The target is ribosomal-protein-alanine N-acetyltransferase from Propioniciclava: MSPRLARLADAPHIAALEESFPTGRWSLDAWTQEMTSHRAQVLVEGDGESVPLGVAAFSVAGETCDLNRVIVAPAARRGGVALRLLLGGLAWAEEQGATQMMLEVEDGNEPALALYQQIGFVTLARRANYYGPGRDALVMALPLGEQA

Our starting binder is a nanobody, numbered sequentially along its chain: QVQLVESGGGLVQAGGSLRLSCAASGNISGLNLVGWYRQTPGSQRELVATILSRNFGYAGNTNYVDSVKGRFTISGDNAKNTVYLQMSSLKPEDTAVYYCNLLDARGIGSDESNYWGQGTQVTVSS

This is the structural model for those sequences.
Amino acid sequence: MSPRLARLADAPHIAALEESFPTGRWSLDAWTQEMTSHRAQVLVEGDGESVPLGVAAFSVAGETCDLNRVIVAPAARRGGVALRLLLGGLAWAEEQGATQMMLEVEDGNEPALALYQQIGFVTLARRANYYGPGRDALVMALPLGEQA
Amino acid sequence: QVQLVESGGGLVQAGGSLRLSCAASGNISGLNLVGWYRQTPGSQRELVATILSRNFGYAGNTNYVDSVKGRFTISGDNAKNTVYLQMSSLKPEDTAVYYCNLLDARGIGSDESNYWGQGTQVTVSS
Repeated sequence: MSPRLARLADAPHIAALEESFPTGRWSLDAWTQEMTSHRAQVLVEGDGESVPLGVAAFSVAGETCDLNRVIVAPAARRGGVALRLLLGGLAWAEEQGATQMMLEVEDGNEPALALYQQIGFVTLARRANYYGPGRDALVMALPLGEQA
Repeated sequence: QVQLVESGGGLVQAGGSLRLSCAASGNISGLNLVGWYRQTPGSQRELVATILSRNFGYAGNTNYVDSVKGRFTISGDNAKNTVYLQMSSLKPEDTAVYYCNLLDARGIGSDESNYWGQGTQVTVSS
């Protein structure tokens, strides 16, 4: 029900969850590298016995934390999983001294945009053709540790 | 451990106003997403408004569901550990039980991260 820190034993289950998404998949090795990085945090919501409800990866460089990937099992999408994962990552980012969290999201991904706006992310920029021809990214940010 | 107590509900005529309060007690320091949700019988809880709060202070970022934009305002009072929902131009379709929710980002990864109040009834008569 609540997110937890991912363990290496979760990696095969997370890789299985990736199979539900047609594009942007991370490999087992990519998830494993993220889990072992001192500058990264991987949170998972799941019992560790099967495909998790969701997983998110965050990393800090300097004063910026990036949301690198968040995926939620299709059957779990209306349960607040992504919101809980994101808030866990924000708490971690503040503990690391980050002053903002940043992400890229495909323009037109309305469910993700609604989620990020609910938390308070705002669009800073657009990157043309980031995901391919005619597929732009929105660069969004959320200030941390400051009065906005 | 956080407790939330809503107040300010009641009966009001269409076009009227109410101000809901959500007073928090316990350890609420850190990053919190505080929100108002509402529910009618037979339906799922609907998001109404959120505010990202730091130490229950005003962090500045708010969000509203389209049906209440321009009529409802969420705000906070750090000195009182209280979040408000100012509701104006009320309509019969705003009739619902209103719940306060606090999601404590520092409690993520434990059972102590998501708190709900018991709800307060708002009834808007035509």

Every structure and binding effect here is a computed prediction rather than a measurement.

We begin with the binder mutant Ala105Ile+Arg106Ser, in CDR3. Ala105 rests against target Leu87, and Arg106 just grazes target Ala91. Together, these changes decrease the predicted affinity. The mutant cannot be placed reliably on the target, so contacts offer no explanation. The starting design remains our parent sequence, the one we build on.

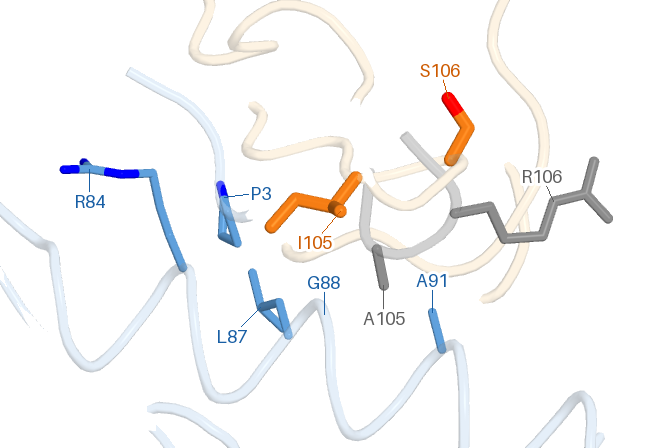
Ala105Ile+Arg106Ser near target Leu87 and Ala91, with old side chains gray, new ones orange and target residues blue. Here and below, any dashes link polar atoms that lie close in one sampled model; a bond that most other predictions lack is treated as absent in the text.

Next is Leu33Gly+Gly109Asn. In CDR1, Leu33 lies against target Leu83 and Leu87, while Gly109 in CDR3 shares a backbone hydrogen bond with target Pro3. With these changes installed, we expect a far inferior binder. Again no dependable pose emerges. Removing a side chain from a hydrophobic patch is a plausible cost, though either change could be responsible.

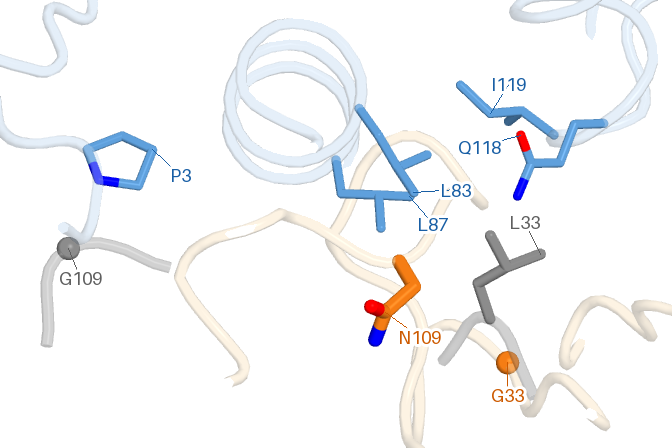
Leu33Gly+Gly109Asn laid onto the earlier pose, near target Pro3, Leu83 and Leu87.

Now consider Ser29Tyr+Gly30Arg+Leu52Ile. The two CDR1 residues have no lasting contact with the target, and Leu52 in CDR2 only brushes target Ile119. The predicted binding outlook is positive, and this becomes the parent sequence. The pose shifts: Tyr29 meets target Ala91 and hydrogen bonds to target Glu94, while Arg30 forms a salt bridge with that glutamate and a hydrogen bond to the backbone of target Gly145. Ile52 settles against target Gln118 and Ile119. Giving the acidic side chain two partners probably helps, but the three changes share the credit.

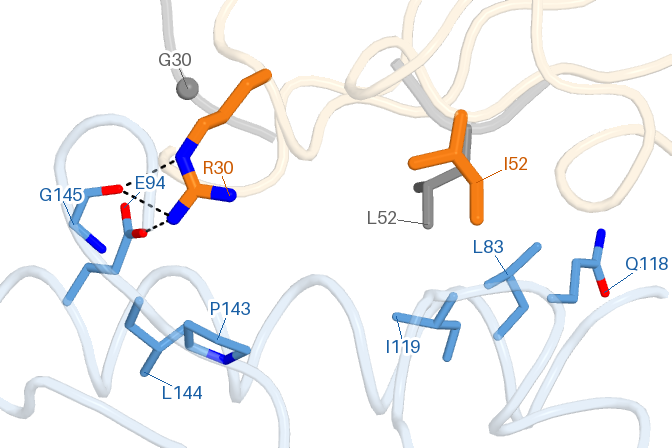
Leu52Ile and Gly30Arg near target Glu94, Gln118, Ile119 and Gly145, with the old binder laid onto the new pose.

Back in CDR3, we have Ser113Tyr+Asn114Tyr. Ser113 hydrogen bonds to target Ser2, which Asn114 touches lightly. Bearing these substitutions, the binder is predicted to bind less strongly, so we leave them behind. Tyr113 finds no regular partner, and Tyr114 only skims target Arg84. Binder Arg54 gains a hydrogen bond to the backbone of target Pro143, apparently too little to offset the lost polar contact.

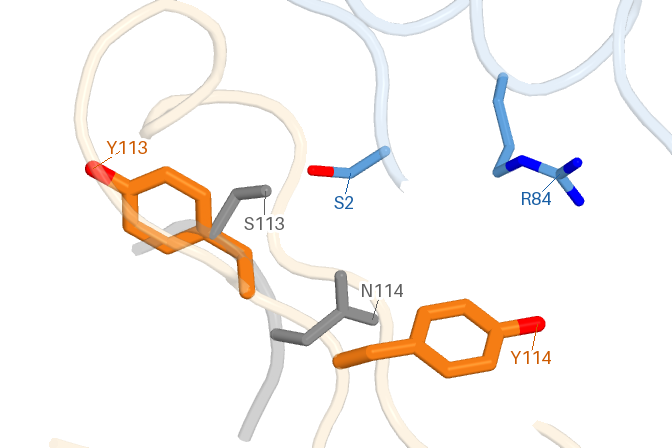
Ser113Tyr+Asn114Tyr with target Ser2 and Arg84.

Take Ile52Val+Leu103Trp. Ile52 sits against target Gln118 and Ile119, and Leu103 in CDR3 against target Arg84. Should these changes be adopted, the target is expected to be held more tightly, and we carry both forward. Val52 now meets target Leu87, and Trp103 spans target Pro3, Arg84 and Leu87. Binder Ile108 trades target Gly88 for Arg4, and binder Tyr29 loses target Ala91. The broad ring may help by bridging the target's N-terminal loop and a helix, although it is not tested alone.

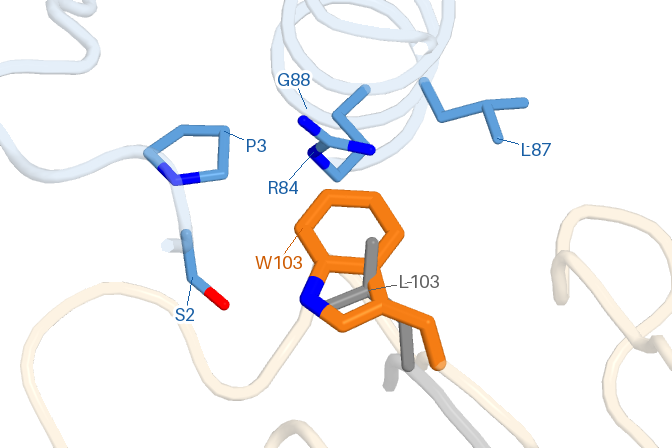
Leu103Trp among target Pro3, Arg84 and Leu87.

Our next mutant is Leu31Tyr+Trp103Glu+Ile108Leu. Leu31 in CDR1 touches target Leu90, Trp103 makes the bridge just described, and Ile108 in CDR3 contacts target Pro3, Arg4 and Leu43. This variant is predicted to bind worse and is dropped. Tyr31 adds target Glu94, and Leu108 lies against target Leu5 and Leu43. Glu103 keeps target Arg84 and hydrogen bonds to target Ser2, but gives up Pro3 and Leu87. Binder Arg30 also loses its backbone hydrogen bond. Replacing a broad nonpolar surface with a charge may be part of the cost.

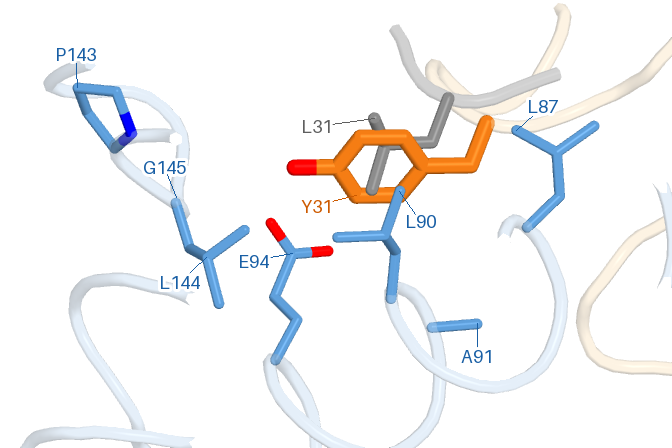
Leu31Tyr beside target Leu90 and Glu94.

What about Tyr29Lys+Arg30Phe? Both old residues engage target Glu94, and Arg30 also reaches target Gly145 and Ala148. These changes sharply decrease the computed affinity, and the parent sequence stands. Neither new residue keeps a stable contact. The likely cause is the loss of both partners for the glutamate, which a positive charge at binder position 29 does not rescue.

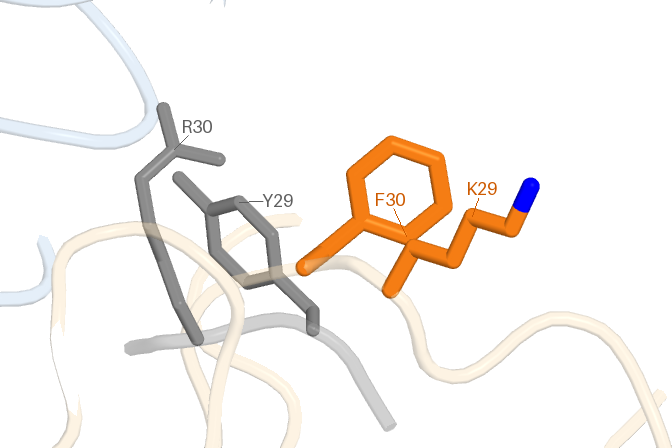
Tyr29Lys+Arg30Phe with the old binder laid onto the new pose and no target residue close enough to draw.

Ala105Pro changes a single CDR3 residue, the alanine resting on target Leu87. With proline installed, we expect a superior binder, and it enters the parent sequence. Pro105 keeps that contact and adds target Ala91, while binder Asn114 gains a hydrogen bond to target Ser2. Here the credit belongs to one change. The compact ring probably fits snugly against the helix, and it may also steady the loop by restricting its backbone.

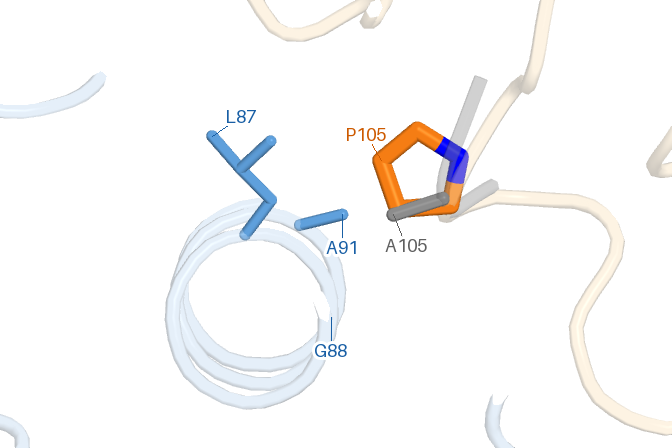
Ala105Pro beside target Leu87, Gly88 and Ala91.

In Leu33Trp+Val52Phe, both old residues lean on target Leu83 and Leu87. The modelled binding outlook is strongly negative, so neither change stays. Both rings keep those leucines, with Trp33 adding target Gly80 and Arg84, and Phe52 adding target Ile119. The contacts alone do not explain the loss. Perhaps the rings crowd a patch better suited to smaller side chains.

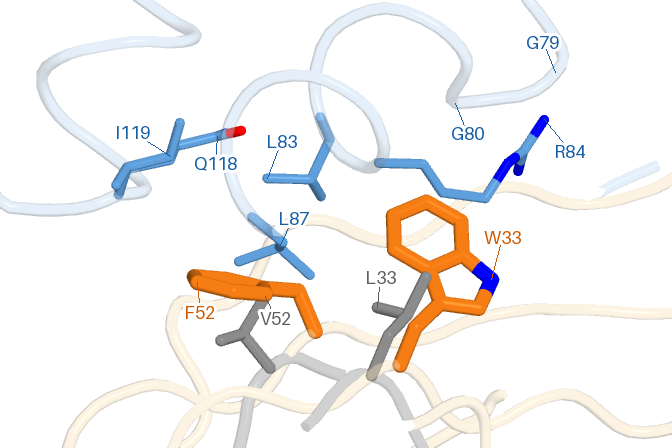
Leu33Trp+Val52Phe around target Gly80, Leu83, Arg84, Leu87 and Ile119.

We turn to Leu33Phe+Arg106Lys. In this parent sequence, Leu33 contacts target Arg84 and Leu87, and Arg106 grazes target Ala91. Bearing this pair, the binder is predicted to bind much less strongly, and we set it aside. Phe33 adds target Leu83, Lys106 stays as peripheral as the arginine, and binder Asn114 loses its bond to target Ser2. Since lysine preserves the charge, the ring is the likelier culprit, though that is an inference.

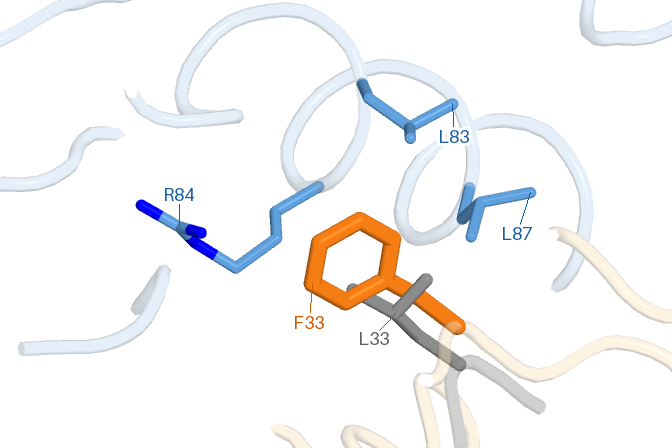
Leu33Phe against target Leu83, Arg84 and Leu87.

Now comes Val52Ile+Trp103Phe. Val52 touches target Leu83 and Leu87, while Trp103 covers target Ser2, Pro3, Arg84 and Leu87. With these adopted, the prediction is that the target will be held more tightly, giving us a new parent sequence. Ile52 returns to target Gln118 and Ile119, and Phe103 keeps all the tryptophan's partners except the serine. Binder Asn61 and Ile108 lose target Gln118 and Leu5, respectively. A smaller ring seems sufficient for the bridge, but we cannot separate its effect from the isoleucine's.

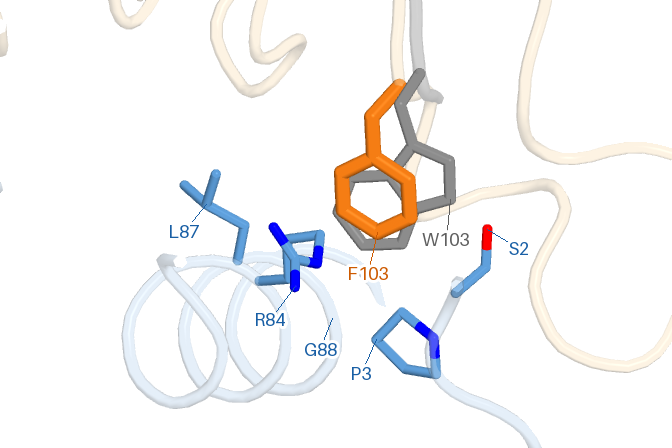
Trp103Phe among target Ser2, Pro3, Arg84 and Leu87.

Consider Leu33Phe+Phe103Leu. Leu33 now lies on target Leu83 and Leu87, and Phe103 on target Pro3, Arg84 and Leu87. This variant is predicted to bind far worse and is discarded. Phe33 adds target Arg84, which is the only partner Leu103 retains. Moving the ring this way probably combines a poor fit at binder position 33 with a lost bridge at 103.

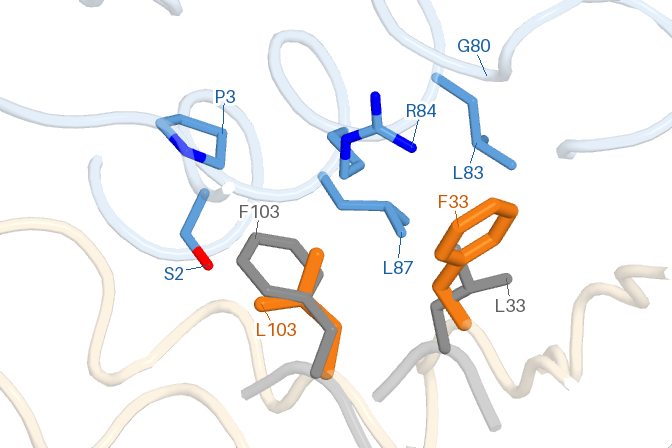
Leu33Phe+Phe103Leu near target Pro3, Leu83, Arg84 and Leu87.

Arg30Gly+Ile52Leu restores two starting residues. Arg30 pairs with target Glu94, and Ile52 contacts target Gln118 and Ile119. The changes decrease the predicted affinity, so we keep the parent sequence. Gly30 has no persistent contact, Leu52 moves to target Leu87, and binder Tyr29 loses its hydrogen bond to the glutamate. This suggests that the salt bridge also helps position the neighboring tyrosine.

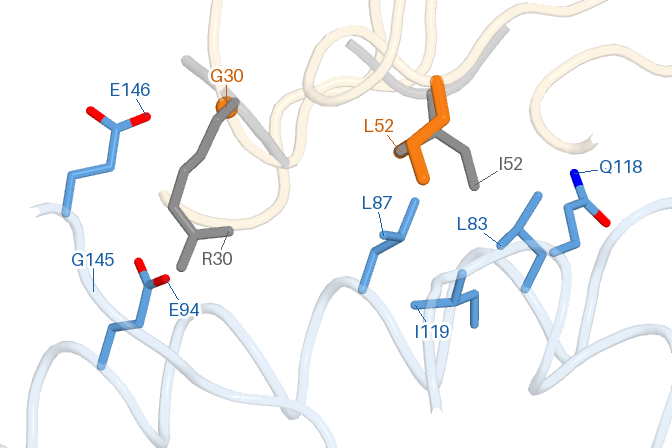
Arg30Gly+Ile52Leu with target Leu87, Glu94, Gln118 and Ile119.

Then there is Leu33Asp+Tyr58His. Leu33 sits on target Leu83 and Leu87, while Tyr58 in CDR2 has no consistent partner. With these installed, we expect a greatly inferior binder, and neither is kept. No trustworthy pose is available, but pressing a charged aspartate against leucines would plausibly be costly, since it must shed water without gaining a polar partner.

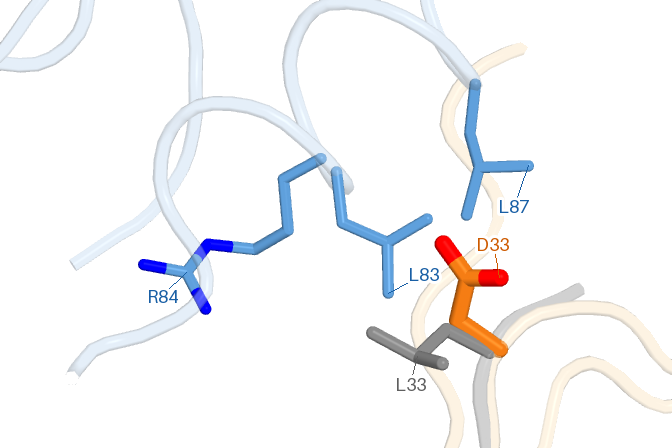
Leu33Asp laid onto the earlier pose, near target Leu83, Arg84 and Leu87.

In Arg30Lys+Asn114His, the old arginine forms the salt bridge to target Glu94, and the asparagine hydrogen bonds to target Ser2. The predicted binding outlook is about neutral, and the parent sequence stays. Lys30 preserves the salt bridge and bonds to the backbone of target Gly145. His114 rests on target Ser2 and bonds to the backbone of target Met1, while binder Ser113 gains a hydrogen bond to target Ser2. Similar chemistry appears to do a similar job.

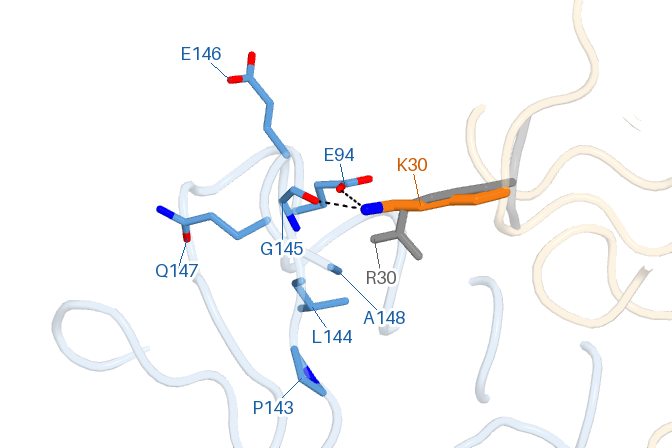
Arg30Lys near target Glu94 and Gly145.

The best design is therefore the one reached with Val52Ile+Trp103Phe. Predicted to bind far better than the start, it differs from it by Ser29Tyr+Gly30Arg+Leu52Ile+Leu103Phe+Ala105Pro: QVQLVESGGGLVQAGGSLRLSCAASGNIYRLNLVGWYRQTPGSQRELVATIISRNFGYAGNTNYVDSVKGRFTISGDNAKNTVYLQMSSLKPEDTAVYYCNLFDPRGIGSDESNYWGQGTQVTVSS

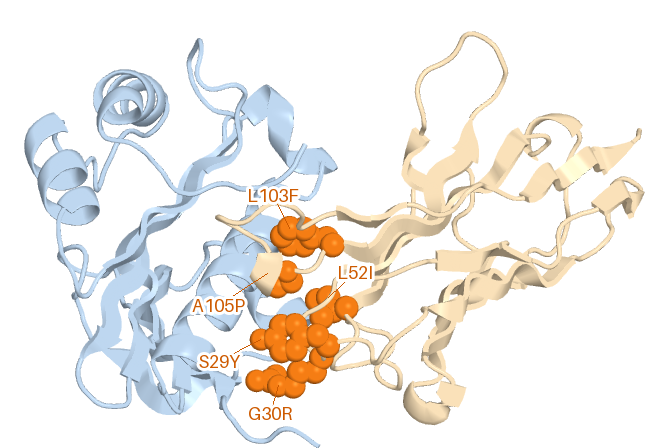
The whole final complex, with the target pale blue, the binder pale orange and side chains that differ from the start as orange spheres.

So what does this target want? The predictions favor nonpolar cover for its helical face at Leu83, Leu87, Leu90 and Ala91, supplied by binder Leu31, Leu33 and a compact Pro105. They favor an aromatic ring at binder position 103, bridging target Pro3, Arg84 and Leu87, and a beta-branched residue at binder position 52. Phe103 with Ile52, which reaches target Gln118 and Ile119, is the best pairing tried.

Around that core, they favor meeting target Glu94 with binder Tyr29 and a positive residue at position 30, either arginine or lysine. The target's N-terminal loop is engaged by the binder's hydrophobic Ile108 and by modestly sized polar residues at 113 and 114.

The predictions argue against abandoning the glutamate, putting tyrosines at both 113 and 114, or replacing the ring at 103 with leucine or glutamate. Above all, they favor keeping binder Leu33. Every mutant with glycine, aspartate or an aromatic residue there fares far worse, although each also carries a second change.